# Nanobody design review: a BolA family transcriptional regulator

The target is a BolA family transcriptional regulator from unclassified Rickettsiales.

Target sequence: MKIKIYHKLKSFFDPSILEVENESELHKGHSQSPNSGNSHFFVKIKSQKLSNVSKVNGQRMIYDVLSEEMSNEIHALRIKILY

Starting nanobody binder, numbered sequentially: QVQLVESGGSLVQPGGSLRLSCAASGRTDDLLMVGWFRQAPGKEREFVAAINTLRDTINYADSAKGRFTLSRDNTKNTVYLQMNSLKPDDTAVYYCAASEKVSRRFRPSDADYWGQGTQVTVSS

The two are predicted to dock like this:
């Protein structure tokens, strides 16, 4: 899943900075979290396509690129856009 | 950081209505989920309603559907919970919660910020 997310974001945004981290291990100790091991991700990204849009619209663009994965495989996504 | 301040909790008779407010301050543009949980004495904190701020989609717990309405005033960074047809079973401390993560279902473990809680009591 991490590699799939990275590839999709790299292809769409052509970013100068792209980091994708699996944060599912940080949630393993919580009884309310699914323990799939591939459910919580963090994306840090810097791209010219994001530099002239509002933060909210940039976050929406990232969400939309990953919309298929958000519907069935990603439980939670944390996003950091660098400008 | 983000601060969440709830208000509007009160004593109300069964069948009555009440509107809760959650005012957010600080770095509120980082919040991707905002919603309400509640906790009755001796029970676990349970989901009530939340909004995904990226898609403006709202989800309700089954116990809230048809009776509660979540709304948001973006100009004031405030989320409201309009509660109608209140029942004694709705008696609880209501907590505002927010997260910097977007998720399919908003769980207590997903919340990064919590308010202090506001008491709602429904009794004759």
């Amino acid at each position: 899943m991490k590699i799939k997310i990275y590839h999709k974001l790299k292809s769409f945004f052509d970013p100068s900075i792209l980091e994708v981290e699996n944060e599912s291990e940080l949630h393993k100790g919580h009884s309310q979290s699914p323990n799939s091991g591939n459910s919580h991700f963090f994306v840090k990204i810097k791209s010219q396509k994001l530099s002239n849009v509002s933060k909210v619209n940039g976050q929406r663009m990232i969400y939309d690129v990953l919309s298929e994965e958000m519907s069935n495989e990603i439980h939670a996504l944390r996003i950091k856009i660098l400008y | 950081q983000v601060q969440l301040v709830e208000s509007g909790g009160s004593l109300v008779q069964p069948g009555g209505s009440l509107r809760l407010s959650c005012a957010a301050s600080g770095r509120t543009d980082d919040l991707l989920m905002v919603g309400w949980f509640r906790q009755a004495p001796g029970k676990e904190r349970e989901f009530v309603a939340a909004i995904n701020t990226l898609r403006d989609t709202i989800n309700y717990a089954d116990s809230a559907k048809g009776r509660f309405t979540l709304s948001r005033d973006n100009t004031k960074n405030t989320v409201y919970l309009q509660m109608n047809s209140l029942k004694p079973d709705d008696t609880a401390v209501y907590y505002c919660a927010a997260s910097e993560k977007v998720s399919r279902r908003f769980r207590p473990s997903d919340a990064d910020y919590w308010g202090q809680g506001t008491q709602v009591t429904v009794s004759s």

All structures and binding effects described here are computed, not measured.

## D56N

The binder's Asp56, in CDR2, only grazes target Arg60. D56N is expected to leave affinity intact. Asn56 makes no lasting contact, and binder Leu54 stops packing against Arg60. The charge apparently contributes little in this parent, and the change is not kept.

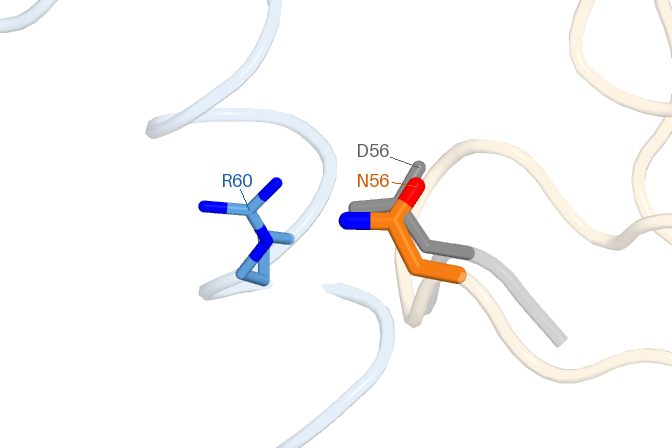
D56N near target Arg60, with the old side chain gray, the new one orange and the target blue. The close-ups each come from a single predicted structure, whose polar contacts are dashed; the discussion ignores those that don't recur across predictions.

## D29S, R55Y and K101A

Binder Asp29 (CDR1) brushes target Lys55 and Gln59, Arg55 (CDR2) lies against Tyr63 and salt-bridges Asp64, and Lys101 (CDR3) rests on Ala76 and Arg78. With D29S, R55Y and K101A, the predicted hold is neither tighter nor looser, so the parent stays.

Tyr55 packs against Arg60 and hydrogen-bonds to its backbone and to Asp64, while Ala101 retains only Arg78. Binder Leu32 gains Tyr63, and Val102 shifts its packing from Leu77 to Met70. Gains and losses may cancel.

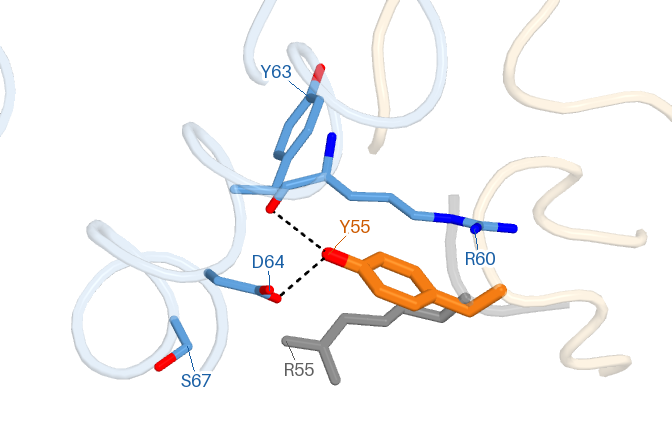
R55Y with target Arg60, Tyr63, Asp64 and Ser67.

## D110H

Asp110 in CDR3 hydrogen-bonds to target His75. After D110H, predicted affinity is about the same. His110 bonds to target His40 instead, and binder Ser103 loses contact with His75. One polar contact seems to substitute for another, and Asp110 stays.

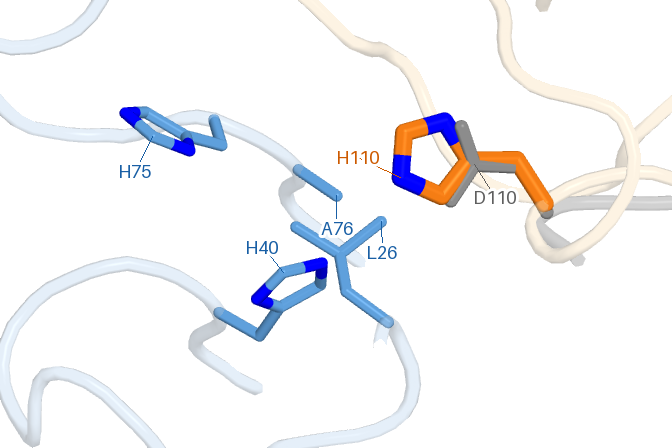
D110H with target Leu26, His40, His75 and Ala76.

## R104W

Arg104 in CDR3 touches target Ser71, hydrogen-bonds to the backbone of Met70 and Ile74, and pairs its own backbone with that of His75. The R104W candidate's modelled affinity appears lower than the parent's. It cannot be placed reliably, so a poor fit for the bulky indole is only a guess.

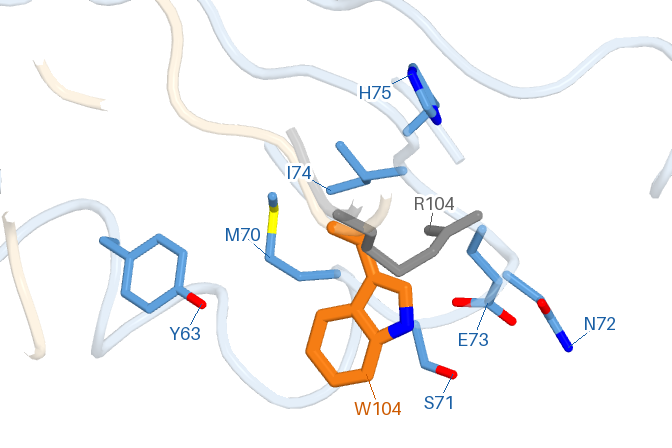
R104W with target Tyr63 and the stretch from Met70 to His75.

## S109Q

Ser109 in CDR3 has marginal contact with target His27. S109Q is expected to preserve affinity. Gln109 finds no stable partner, suggesting that the extra reach adds nothing here, and the parent stands.

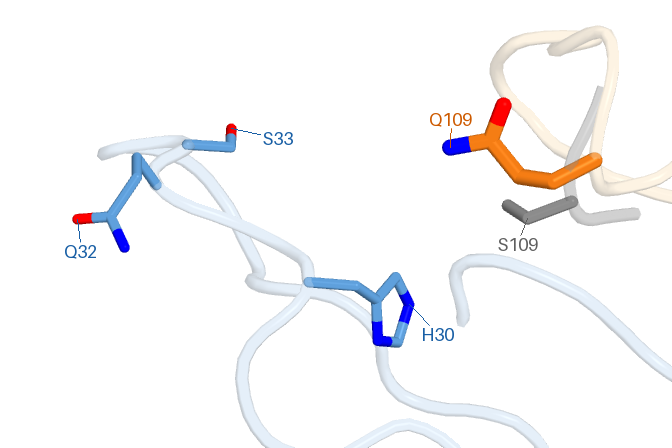
S109Q with target His30, Gln32 and Ser33.

## N52D

Asn52 in CDR2 just reaches target Tyr63. The change is N52D, and its predicted effect is a looser hold. No dependable structure shows why, though a charge beside an aromatic surface may be costly to strip of water.

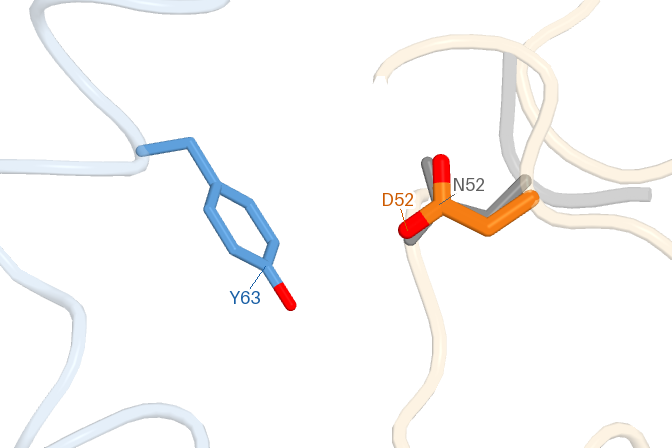
N52D beside target Tyr63.

## T53V

Thr53 in CDR2 skims target Arg60. After T53V, predicted affinity is higher, and this candidate becomes the parent. Val53 hydrogen-bonds to Arg60 through its backbone. Valine keeps threonine's branched shape but replaces the hydroxyl with a methyl, so it may help indirectly by settling the loop.

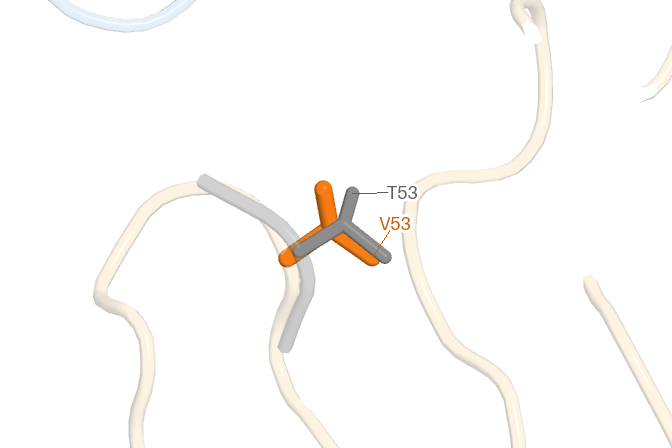
T53V, with no target residue near enough to draw.

## L54E

Leu54 in CDR2 sits against the target helix bearing Gln59, Arg60 and Tyr63. The L54E candidate's computed affinity seems far lower than the parent's. Its binding geometry is uncertain, but a carboxylate probably cannot replace leucine's nonpolar packing against the tyrosine ring and neighbouring side-chain carbons.

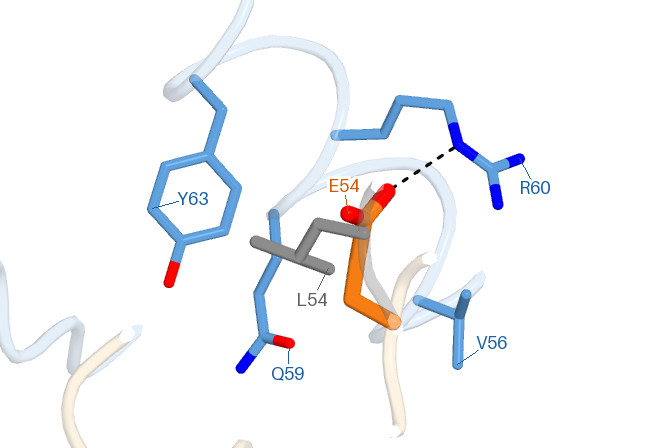
L54E with target Val56, Gln59, Arg60 and Tyr63.

## S103L

Ser103 in CDR3 contacts target His75 and Ala76. S103L is expected to leave affinity about where it is. Leu103 keeps only Ala76, while binder Val102 gains Met70, and Arg104 adds packing with His75 and a hydrogen bond to the Asn72 backbone. These contacts bring no evident benefit, and the change is dropped.

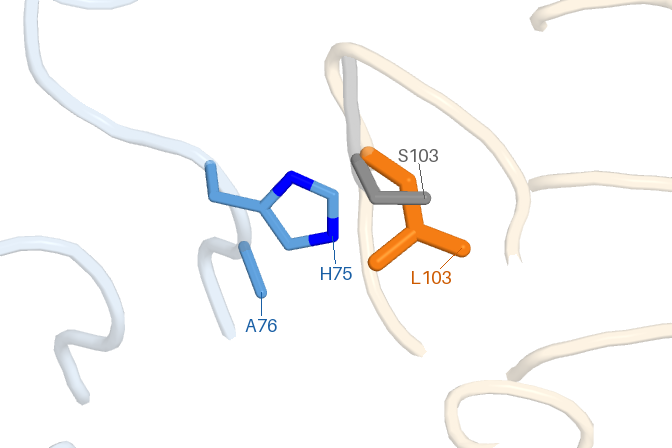
S103L with target His75 and Ala76.

## T57S, S103T and R107L

Thr57 in CDR2 has no persistent target contact. In CDR3, Ser103 touches target His75 and Ala76, and Arg107 both packs against and hydrogen-bonds to His75. Together, T57S, S103T and R107L give a tighter predicted hold, and all are carried forward.

Ser57 remains unengaged, Thr103 rests on Ala76, Leu107 meets Gln32 and His75, and binder Arg104 gains packing with His75. More nonpolar surface around His75 and Ala76 could explain the gain, but no single change can be credited.

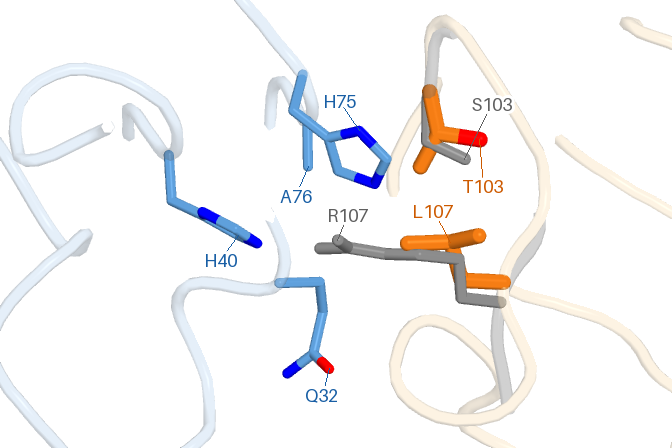
R107L and S103T with target Gln32, His40, His75 and Ala76.

## V53M

The backbone of binder Val53 hydrogen-bonds to target Arg60. After V53M, predicted affinity is lower. Met53 only grazes Arg60, although binder Arg55 gains a salt bridge to Asp64. The long, flexible side chain may support the loop less well than valine.

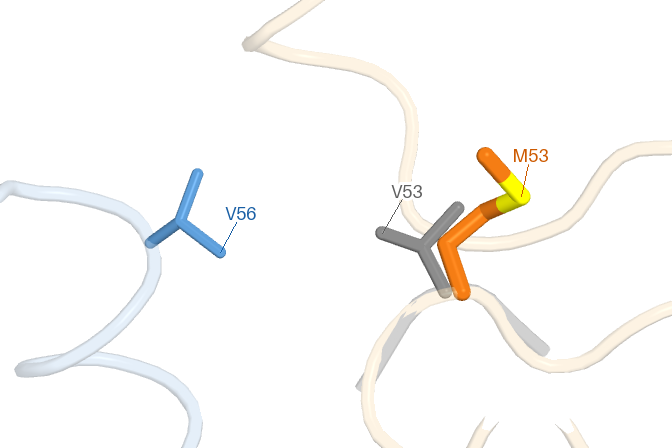
V53M near target Val56.

## D56W

In the current parent, binder Asp56 forms a salt bridge with target Arg60. The D56W candidate's modelled affinity appears lower. Trp56 lies against Arg60 but cannot pair with its charge. Losing the bridge or adding bulk may be responsible; the harmless D56N was a small change in a parent without that bridge.

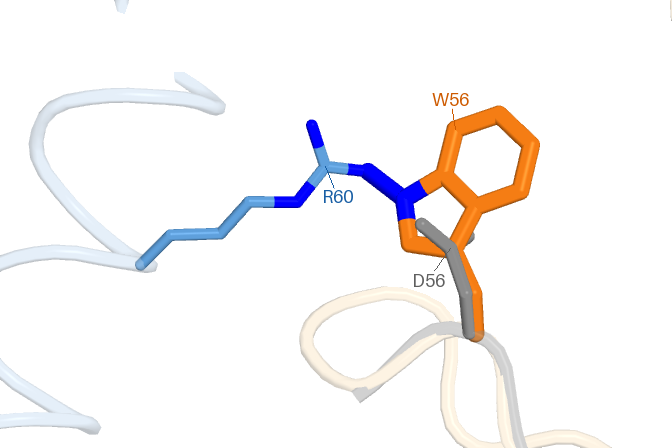
D56W beside target Arg60.

## T103Q

Binder Thr103 rests on target Ala76. T103Q is expected to lower affinity. Gln103 still touches Ala76, while binder Asp110 trades packing with His75 for a hydrogen bond to His40, and Arg55 gains the Asp64 bridge. The contacts give no clear cause. Since leucine was tolerated, length combined with polarity is a likelier problem than size alone.

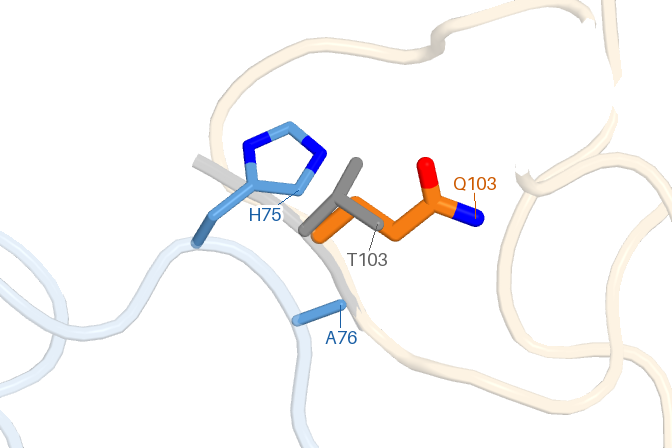
T103Q with target His75 and Ala76.

## K101F

Binder Lys101 lies along the target strand at Ala76 and Arg78. The change is K101F, and the computed hold is looser.

Phe101 keeps those partners and adds His27, His40 and Leu77. Binder Asp29 gains a salt bridge to Lys55, and Ser109 engages His30 and Ser33, while Arg104 loses its packing with His75. The broader contact does not explain the decline; covering polar groups with a phenyl ring may carry a cost.

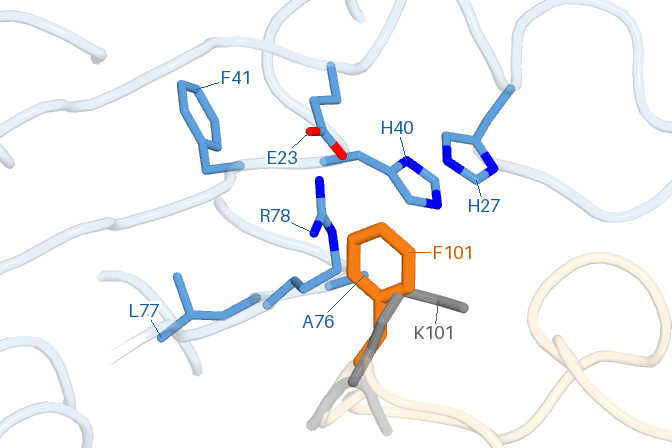
K101F with target residues including His27, His40, Ala76, Leu77 and Arg78.

## V34A, T103S and L107Y

Binder Val34 (CDR1) makes no stable target contact, Thr103 touches target Ala76, and Leu107 meets Gln32 and His75. After V34A, T103S and L107Y, predicted affinity is lower.

Ala34 stays unengaged, Ser103 regains His75, and Tyr107 extends to Ser33 and Pro34. Binder Glu44 hydrogen-bonds to Gln32, and Arg104 exchanges His75 packing for contacts with Met70. Alanine might weaken the nanobody's core, but the individual effects cannot be separated.

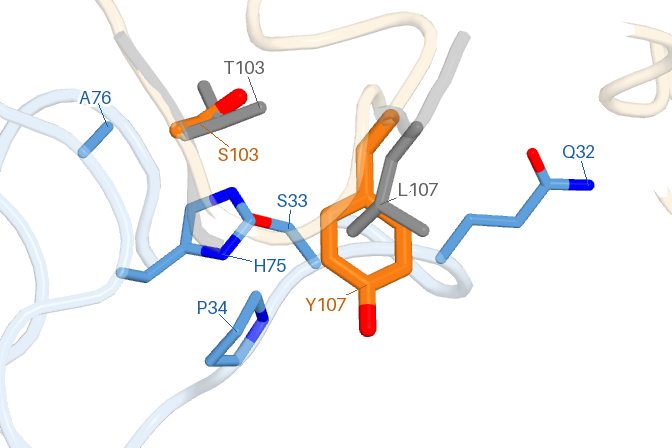
L107Y and T103S with target Gln32, Ser33, Pro34, His75 and Ala76.

## V102R

Val102 in CDR3 nestles against target Tyr63 and Leu77 and shares a backbone hydrogen bond with Leu77. The V102R candidate's predicted affinity seems far below the parent's. No trustworthy arrangement emerges, but a long, charged side chain probably fits poorly in this hydrophobic spot between helix and strand.

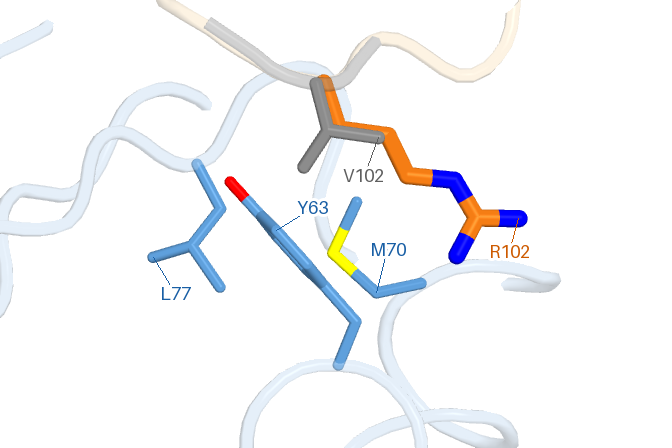
V102R with target Tyr63, Met70 and Leu77.

## R104P

Binder Arg104 now touches target Ser71 and His75, hydrogen-bonds to the Ile74 backbone, and pairs backbones with His75. R104P is expected to raise affinity, and it joins the parent.

Pro104 gives up those contacts and packs against Met70, while binder Arg55 gains the salt bridge to Asp64. Proline's compact ring may stiffen CDR3 in a useful shape and supply nonpolar contact without tryptophan's bulk.

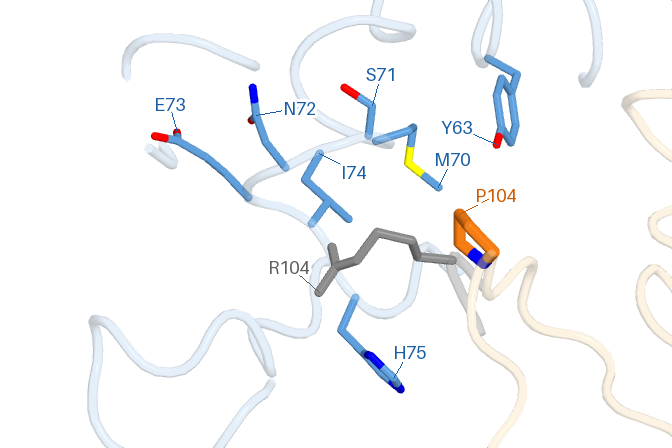
R104P with target Tyr63 and Met70 through His75.

## L54Y, S109G and D110S

Binder Leu54 contacts target Gln59, Arg60 and Tyr63, Ser109 brushes His27, and Asp110 hydrogen-bonds to His75. With L54Y, S109G and D110S, the predicted hold is far looser. The new contacts cannot be assigned with confidence. Earlier single changes make position 54 the main suspect, though a more flexible CDR3 or a lost His75 bond could contribute.

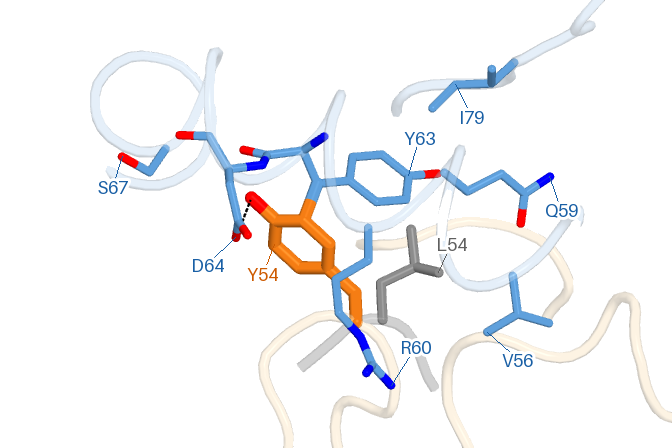
L54Y with target residues including Gln59, Arg60, Tyr63 and Ile79.

## V53R, L54T and V102I

Binder Val53 bonds through its backbone to target Arg60, Leu54 covers Gln59, Arg60 and Tyr63, and Val102 engages Tyr63 and Leu77. After V53R, L54T and V102I, computed affinity is far lower.

Arg53 and Thr54 both make backbone hydrogen bonds to Arg60, but leucine's packing is gone. Ile102 keeps valine's contacts and adds Met70. The lost packing is a plausible cause, as is positive charge near Arg60, though neither is isolated.

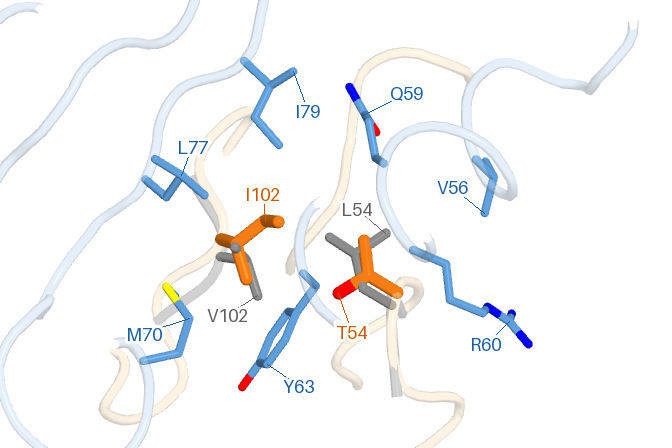
V102I and L54T with target residues including Gln59, Arg60, Tyr63, Met70 and Leu77.

## The final design and what the target favors

The best design is the R104P candidate, which carries T53V, T57S, S103T, R104P and R107L and is predicted to bind far better than the starting nanobody.

Final sequence: QVQLVESGGSLVQPGGSLRLSCAASGRTDDLLMVGWFRQAPGKEREFVAAINVLRDSINYADSAKGRFTLSRDNTKNTVYLQMNSLKPDDTAVYYCAASEKVTPRFLPSDADYWGQGTQVTVSS

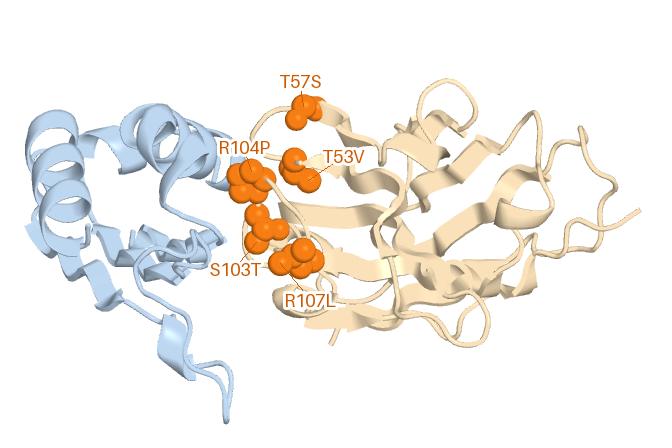
The final complex, with the target pale blue, the binder pale orange and the changed side chains as orange spheres.

The predictions favor aliphatic side chains at the centre of this confidently modelled interface. Binder Leu54 covers the target helix at Gln59, Arg60 and Tyr63, while Val102 meets Tyr63 and pairs with the strand at Leu77. Compact residues suit the adjoining loop positions: Val53, whose backbone bonds to target Arg60, and Pro104, against Met70. Binder Thr103 on Ala76 and Leu107 on His75 are favored as a group with Ser57.

Around this centre, the preferred design complements the target's charges, pairing binder Asp30 with Lys55, Arg55 with Asp64 and Asp56 with Arg60. Binder Leu32 touches Gln59, Lys101 lies over Ala76 and Arg78, and Asp110 hydrogen-bonds to His75. Positions 109 and 110 each tolerate a polar substitute.

The predictions argue most strongly against charge at binder positions 54 and 102, and both combinations that replace Leu54 also fare very poorly. They further disfavor aspartate at 52, methionine at 53, glutamine at 103, and large aromatics at 56, 101 and 104, even where the larger residue touches more of the target.